Designing a minibinder against a Rotaria xylanase

The target was an endo-1,4-beta-xylanase from Rotaria sp. Silwood2, an enzyme of the kind that cleaves the plant polysaccharide xylan, and the sequence used may represent a single domain. The site lay toward the C-terminal end of that sequence, where helices and strands presented a largely hydrophobic surface flanked by polar residues.

Target sequence: MQIRGHTLIWTTDQRIPNWLLQQESSITSDKAKSLLNDYIKAVIGRYRGKIPSWDVVNEAVDDAQNNSHPFNMRNCFWYRKLGQDFFKYAFIFAHLADPQAKLYYNDYNIEGMGSKANSAFQLITWARSQGAIIHGVGLQWHVELWAMLRSGDQYCQNVQRLIDNGFEFMVTELDVALPMNGSKPQNANDL

Starting binder, 63 residues: SKNEELPKEFISEIEKIALEIVKKALNKYDDDDDDDGYGIFSANAYIQYDKEENEIEFEIEIN

Modelled complex:
């Protein structure tokens, strides 16, 4: 089993220290960028040479389709202070901290050709065009069984898109949900 | 069987693993449980496309 660093940057305020959130209005964009860099350097530096790959940013694209942000990005602390540029900065800083590490974007509900997957693809390709080093995509693969079995063509199209654009990819957190009917899963005999 | 077959191979392996997880869980779930929604079943699965080797690598541990 290959060791993976998970995760440098979470896109939820629950992972931001309360003292930092309480100071949000007084923190400049330059200071936020410096904090982002210092954090990434500290974490990767501690494990330099020991962890061959990192999930640099986790779950940056919102599930809601009414988000007006570029690439439907979540309104996390880093986004509020740095805009969409926090995403490319995170990858740039991670690469500078360990140039030999493989760097991944990790998310769920991006396995097929849905709106979230398209937004995630546009985000990583945009960031790469801006100088970010992104080697691959982590596909968490939290799925409902029957929906998964119906979605094969979409999964193949997305994987082909990743290949065509020079991305690696990996299943990172596979689990399978099955609807239950009493003590037995629904439609289990169809298996 | 390079670029055109790799996506199908990748997806086929995930489907096989998912079905195996569910079938194992169903054998244990033959018990009368008052579950009211979903059973969630998982595996430690690392299924990775290696760009330099142009191949899919598998490492699977089903719990």
């Amino acid at each position: 089993m290959q060791i993976r660093g998970h995760t440098l940057i979470w896109t939820t305020d629950q992972r931001i220290p309360n003292w930092l959130l309480q100071q949000e209005s007084s923190i400049t964009s330059d200071k936020a960028k410096s904090l982002l860099n210092d954090y990434i350097k500290a974490v990767i530096g501690r494990y330099r040479g020991k962890i061959p790959s990192w999930d640099v940013v986790n779950e940056a694209v919102d599930d809601a389709q009414n988000n007006s942000h570029p690439f439907n990005m979540r309104n996390c602390f880093w986004y509020r202070k740095l805009g969409q540029d926090f995403f490319k900065y995170a990858f740039i800083f991670a690469h500078l901290a360990d140039p030999q590490a493989k760097l991944y974007y990790n998310d769920y509900n991006i396995e097929g050709m849905g709106s979230k997957a398209n937004s995630a693809f546009q985000l990583i390709t945009w960031a790469r065009s801006q100088g970010a080093i992104i080697h691959g995509v982590g596909l968490q693969w939290h799925v409902e069984l029957w929906a998964m079995l119906r979605s094969g063509d979409q999964y193949c199209q997305n994987v082909q898109r990743l290949i065509d654009n020079g991305f690696e990819f990996m299943v990172t957190e596979l689990d399978v949900a099955l609807p239950m009917n009493g003590s037995k899963p629904q439609n289990a005999n169809d298996l | 069987s390079k670029n055109e077959e790799l996506p199908k191979e990748f997806i086929s392996e995930i489907e096989k693993i998912a079905l195996e997880i569910v079938k194992k869980a169903l054998n244990k779930y033959d018990d009368d449980d008052d579950d009211d929604g979903y059973g969630i079943f998982s595996a430690n699965a690392y299924i990775q496309y290696d760009k330099e080797e142009n191949e899919i690598e598998f490492e699977i541990e089903i719990n």

None of these binders was made or assayed, so all structures and outcomes are computed predictions.

In the starting model, the binder's first helix lay across target W141, Y155, C156, V159 and V171 and continued toward L145 and L191. Its first strand made backbone hydrogen bonds with target V176 and L178, and its second with F169 and V171. A script chose the mutations, all in the binder, and each variant was compared with the reference, meaning the best design up to that point.

I17L, in the helix, was predicted to be harmless. Leucine rested against target L174 just as isoleucine had, suggesting that this contact was indifferent to where the side chain branched. The starting design remained the reference.

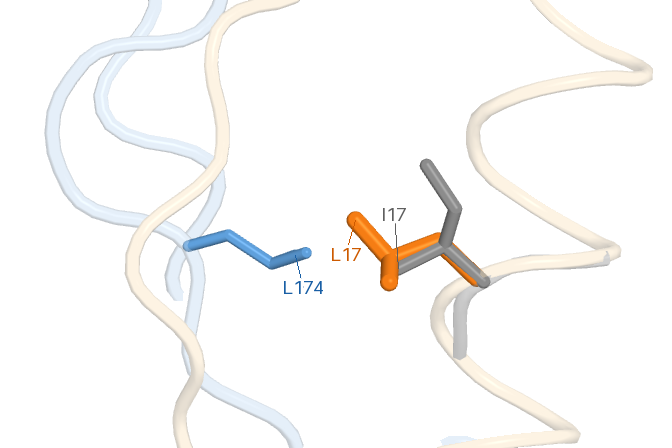
The I17L mutation beside target L174, with the old side chain in gray, the new one in orange and target residues in blue. Here and below, any dashes link polar atoms that lie close in one sampled model; some don't hold up in repeat predictions, and the text doesn't count them.

With D35E, in the acidic loop after the helix, predicted affinity stayed about the same. The aspartate had only grazed target M180, and the longer glutamate found no consistent partner, so there was presumably little to lose. Binder L19 picked up a contact with target L145, but the mutation was not kept.

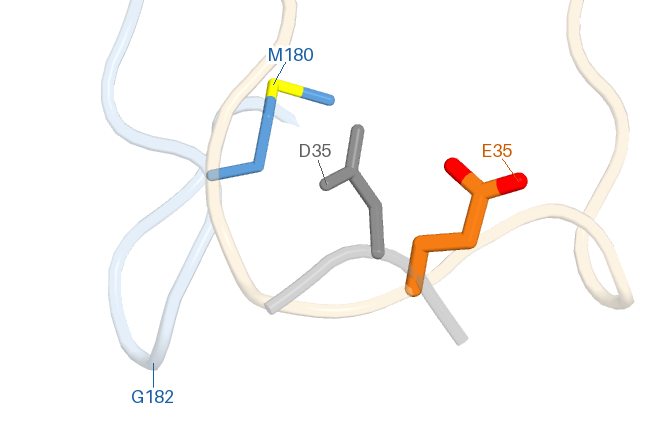
Binder D35E with target M180 and G182.

I47F, in the second strand, was expected neither to help nor to hurt, and was set aside. Both residues hydrogen-bonded to target V171 through the backbone and leaned on its side chain. There was evidently room for an aromatic ring, but the extra bulk reached no new partner.

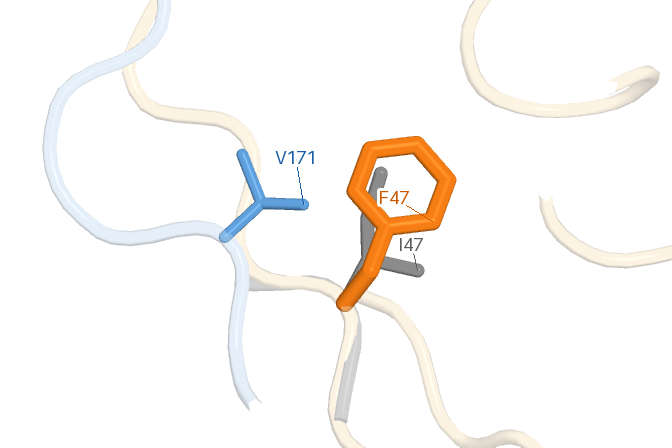
Binder I47F next to target V171.

P7A, early in the helix, was predicted to strengthen binding. Proline had contacted target C156, V159, Q160 and I163, and alanine kept all but I163. The binder's N-terminal end now engaged the target: N3 lay against I163 and hydrogen-bonded to D164, while E4 met Q160. Proline lacks the amide hydrogen needed for regular helical bonding, so its removal may have let this end of the helix settle onto the surface. Although binder I17 loosened from target L174 and binder Q48 lost its hydrogen bond to target Y104, this variant became the reference.

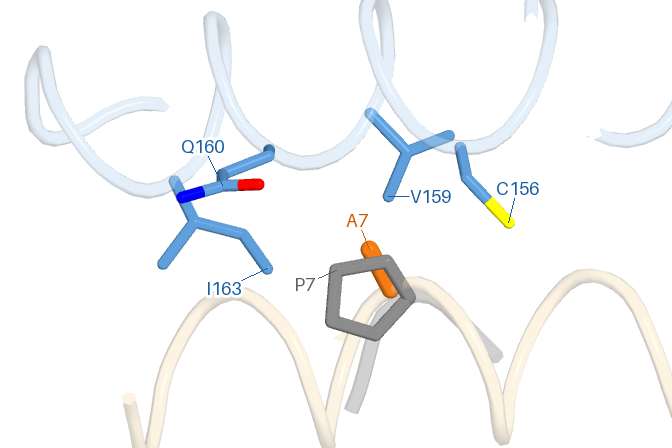
Binder P7A among target C156, V159, Q160 and I163.

Combining D35K in the loop with Y38N in the first strand left predicted affinity essentially unchanged. Position 35 had no persistent partner with either charge. The tyrosine had covered target A177 and P179, whereas asparagine only brushed M180, and the backbone hydrogen bond from binder G37 to target M180 disappeared. The contacts do not explain why these losses cost so little. Neither mutation was retained.

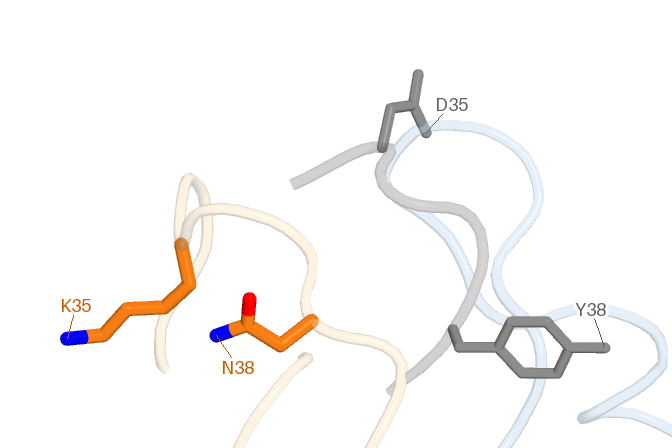
Binder Y38N and D35K, with the old binder overlaid on the new pose and no target residue near enough to be drawn.

E4D, near the start of the helix, was predicted to be harmless. The shorter aspartate hardly reached target Q160, against which glutamate had rested. Elsewhere, binder F10 gained target L139 and binder K23 lost target L191. The contact made by position 4 seemed dispensable on its own, and the reference stood.

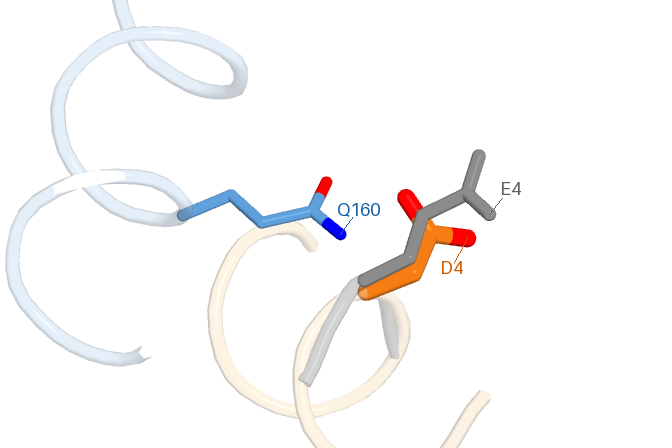
Binder E4D beside target Q160.

Predicted affinity increased with I14M, in the middle of the helix. Methionine contacted target W141 and V171, as isoleucine had, so the gain may have come from fit: an unbranched, flexible side chain can adapt to a tryptophan ring and also suits a helix well. Binder L6 now reached target I163, binder A18 reached target V176, and binder Q48 recovered its hydrogen bond to target Y104, while binder F41 lost a contact with target L178. M14 joined A7 in the reference.

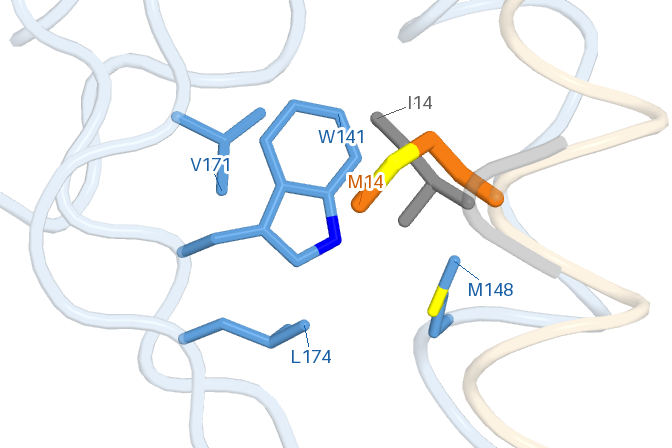
Binder I14M surrounded by target W141, M148, V171 and L174.

S1A, at the N-terminus, made no appreciable difference to predicted binding. Serine had been only fleetingly close to target Q160, and alanine had no lasting contact, as one might expect of a chain end outside the main interface. It was not adopted.

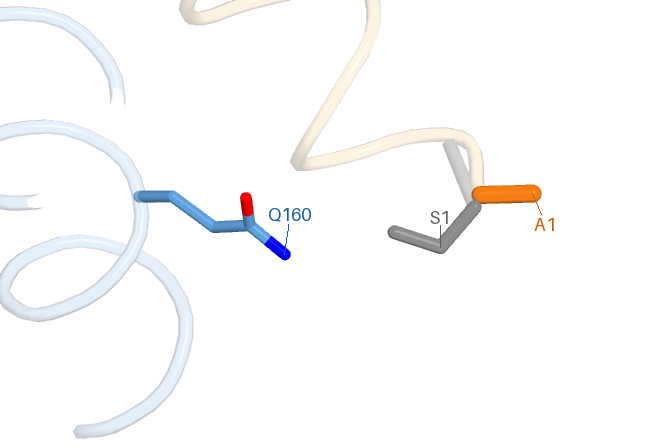
Binder S1A with target Q160.

The helix mutation E15K was expected to have little effect and was also dropped. Glutamate had lain on target L149, and lysine lay on both L149 and M148. Binder L19 shifted from target L145 to L149, binder A18 lost target M148, and binder Y46 lost a hydrogen bond to target Q2. Tolerance of a charge reversal suggested that position 15 worked through the aliphatic stem common to both residues.

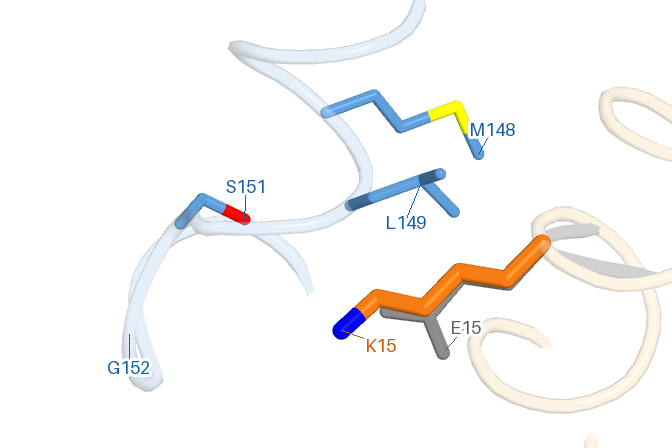
Binder E15K near target M148, L149, S151 and G152.

For I11V together with A18N, both in the helix, predicted affinity was higher. The smaller valine kept target Y155 and C156, gave up W141 and gained G152. At position 18, asparagine kept alanine's contact with target V176, left M148 and formed a hydrogen bond to W141. Binder E15 and L19 gained target M148 and L149, respectively, while binder K8 lost target C156. Tryptophan's indole NH can donate a hydrogen bond, so an asparagine beside it is chemically sensible even in a hydrophobic patch, and valine may have let the helix nestle closer. Neither mutation was tried alone, so the credit belonged to the pair, and both entered the reference.

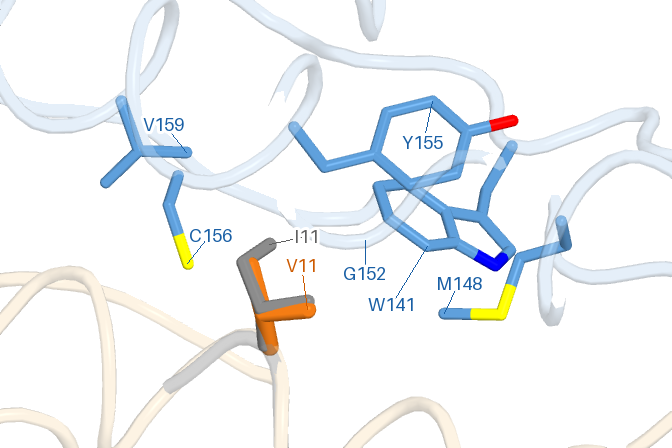
Binder I11V with target W141, M148, G152, Y155, C156 and V159.

K23L in the helix and I47P in the second strand were together predicted to weaken binding severely. Leucine kept the lysine's contacts with target A188 and L191 and added N187. Proline still contacted target V171 and retained backbone hydrogen bonding to it, but it can only accept such a bond and is poorly suited to a paired strand. New contacts appeared along the binder's strands, including Y46 with target T172 and Y49 with target F167, while its helix lost those of L6 with target I163 and L19 with target L145, as well as the hydrogen bond from N18 to target W141. Strand distortion by proline was a plausible cause, though a contribution from K23L could not be excluded. The variant was discarded.

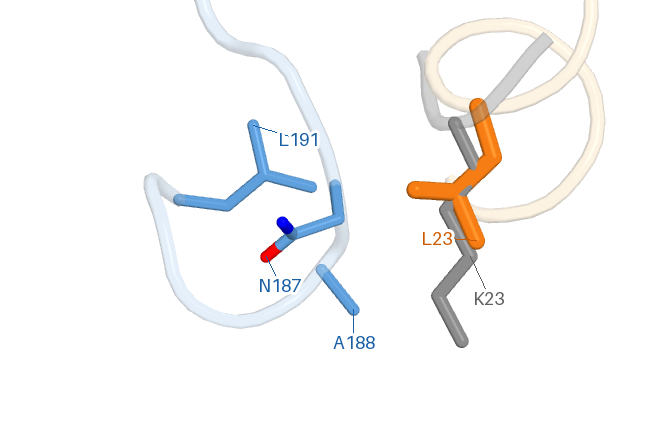
Binder K23L against target N187, A188 and L191.

S42P in the first strand, paired with A45S in the second, was predicted to be harmless. Serine 42 had rested on target D175, whereas proline only skimmed D175 and L174. Position 45 remained marginally in touch with target V171 and L174. Binder V11, I21 and V22 gained target M148, V176 and L178, respectively, and binder L19 lost target L149. Position 42 made no backbone hydrogen bond to the target, which may be why proline was tolerated there. The reference was unchanged.

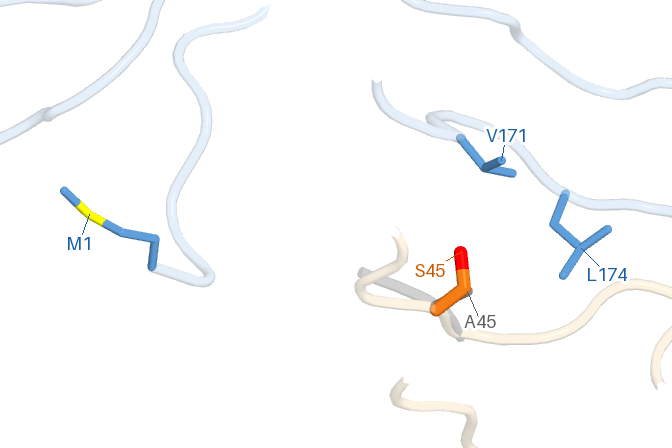
Binder A45S near target M1, V171 and L174.

Predicted affinity held level with K23R, late in the helix. Arginine lay along target A188 and L191 as lysine had, probably because both offer a long aliphatic stem with a charged tip that can face solvent. Binder V22 and Y38 gained target L178, and Y38 lost target A177. Lysine was kept.

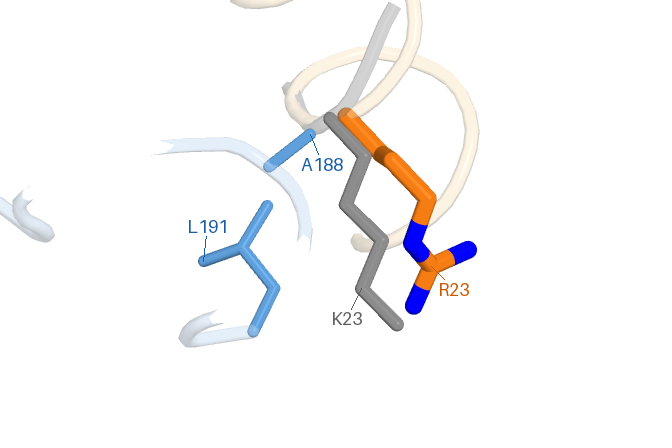
Binder K23R beside target A188 and L191.

L6E in the helix, combined with I47L in the second strand, was expected to hurt greatly and was rejected. Leucine 6 had packed against target I163, which glutamate scarcely reached. Leucine 47 preserved both the backbone bonding and the side-chain contact with target V171. Farther along, however, binder D50 lost its salt bridge to target K102, and binder Y49 and K51 lost a contact and a backbone hydrogen bond, respectively, with target E168. Since position 47 had accepted phenylalanine earlier, placing a charge beside a hydrophobic target residue was the more likely culprit, but the two mutations were not separated.

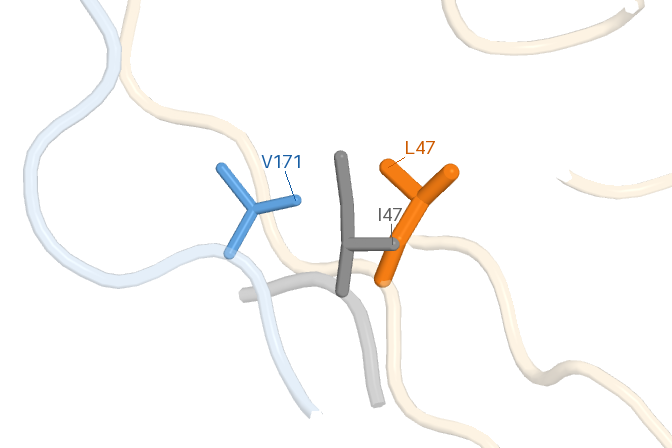
Binder I47L next to target V171.

Predicted affinity decreased when A7V and I17V were introduced together in the helix. Valine 7 touched target C156, V159 and Q160, as alanine had, and position 17 stayed only loosely in contact with target L174. The N-terminal end lost much of its hold: binder N3 no longer hydrogen-bonded to target D164, and binder E4 and L6 left target Q160 and I163. A residue bulkier and less helix-friendly than alanine at position 7 might prop this end away, which would also fit the earlier result with proline. I17V could have contributed too, and neither was carried forward.

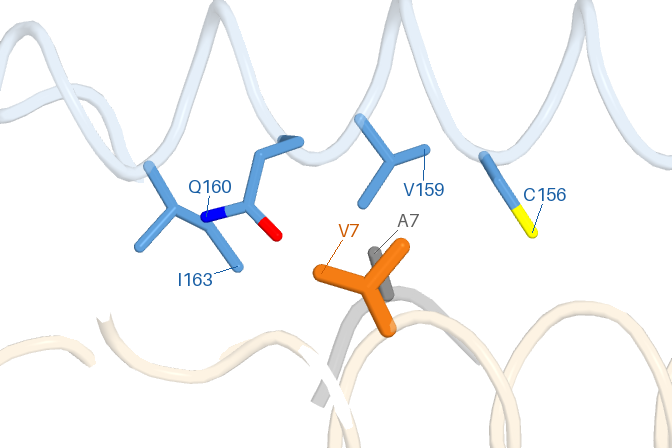
Binder A7V among target C156, V159, Q160 and I163.

G39A in the first strand and N44D in the second were jointly expected to leave binding much as it was. Alanine preserved the backbone hydrogen bond to target L178 and added a contact with M180, while position 44 remained at the fringe of target M1. Binder K23 lost target A188, and binder L26 lost target L191. The strand apparently accommodated a methyl group without net benefit, and the pair was not kept.

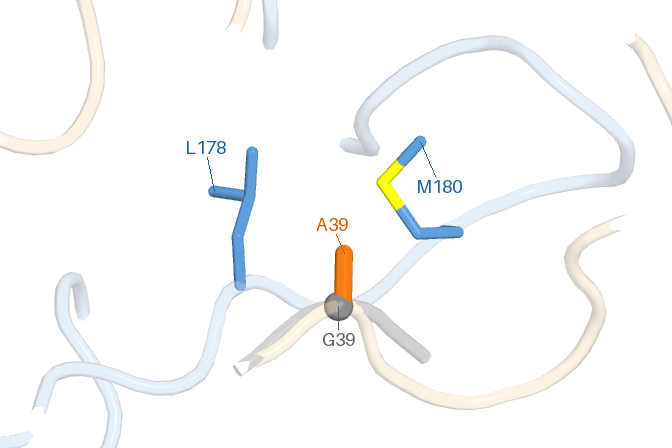
Binder G39A with target L178 and M180.

The best design overall carried P7A, I11V, I14M and A18N. Its predicted affinity was far higher than that of the starting binder, and its interface was modelled with confidence.

Final binder: SKNEELAKEFVSEMEKINLEIVKKALNKYDDDDDDDGYGIFSANAYIQYDKEENEIEFEIEIN

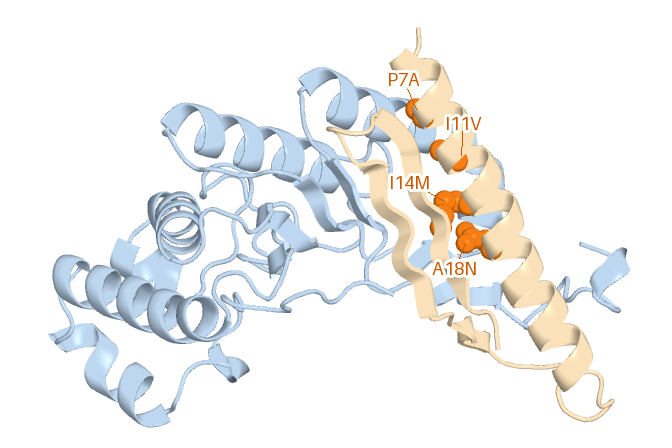
The whole final complex, with the target in pale blue, the binder in pale orange and the side chains that differ from the start as orange spheres.

For this target, the predictions favored a helix with a well-fitted hydrophobic face, supported by paired strands. On the binder helix, they favored a small alanine at position 7 against target C156, V159 and Q160, and a flexible methionine at 14 against target W141 and V171, next to the aromatic F10, which was never varied. Valine at 11 was favored in combination with asparagine at 18, a hydrogen-bond partner for target W141. Binder L6 covered target I163, and binder L19, I21, V22 and L26 extended the hydrophobic face over target L145, L149, L174, V176 and L191. Long side chains suited binder positions 15 and 23, with either charge accepted at 15.

In the strands, binder positions 39, 41, 47 and 49 supplied backbone hydrogen bonds to target L178, V176, V171 and F169, with isoleucine or phenylalanine acceptable at 47. Binder Q48 and D50 added polar links to target Y104 and K102. Changes at binder positions 1, 4 and 35 offered little. The predictions argued against proline at 7 and, more tentatively because each came with another mutation, against valine at 7, glutamate at 6 and proline at 47.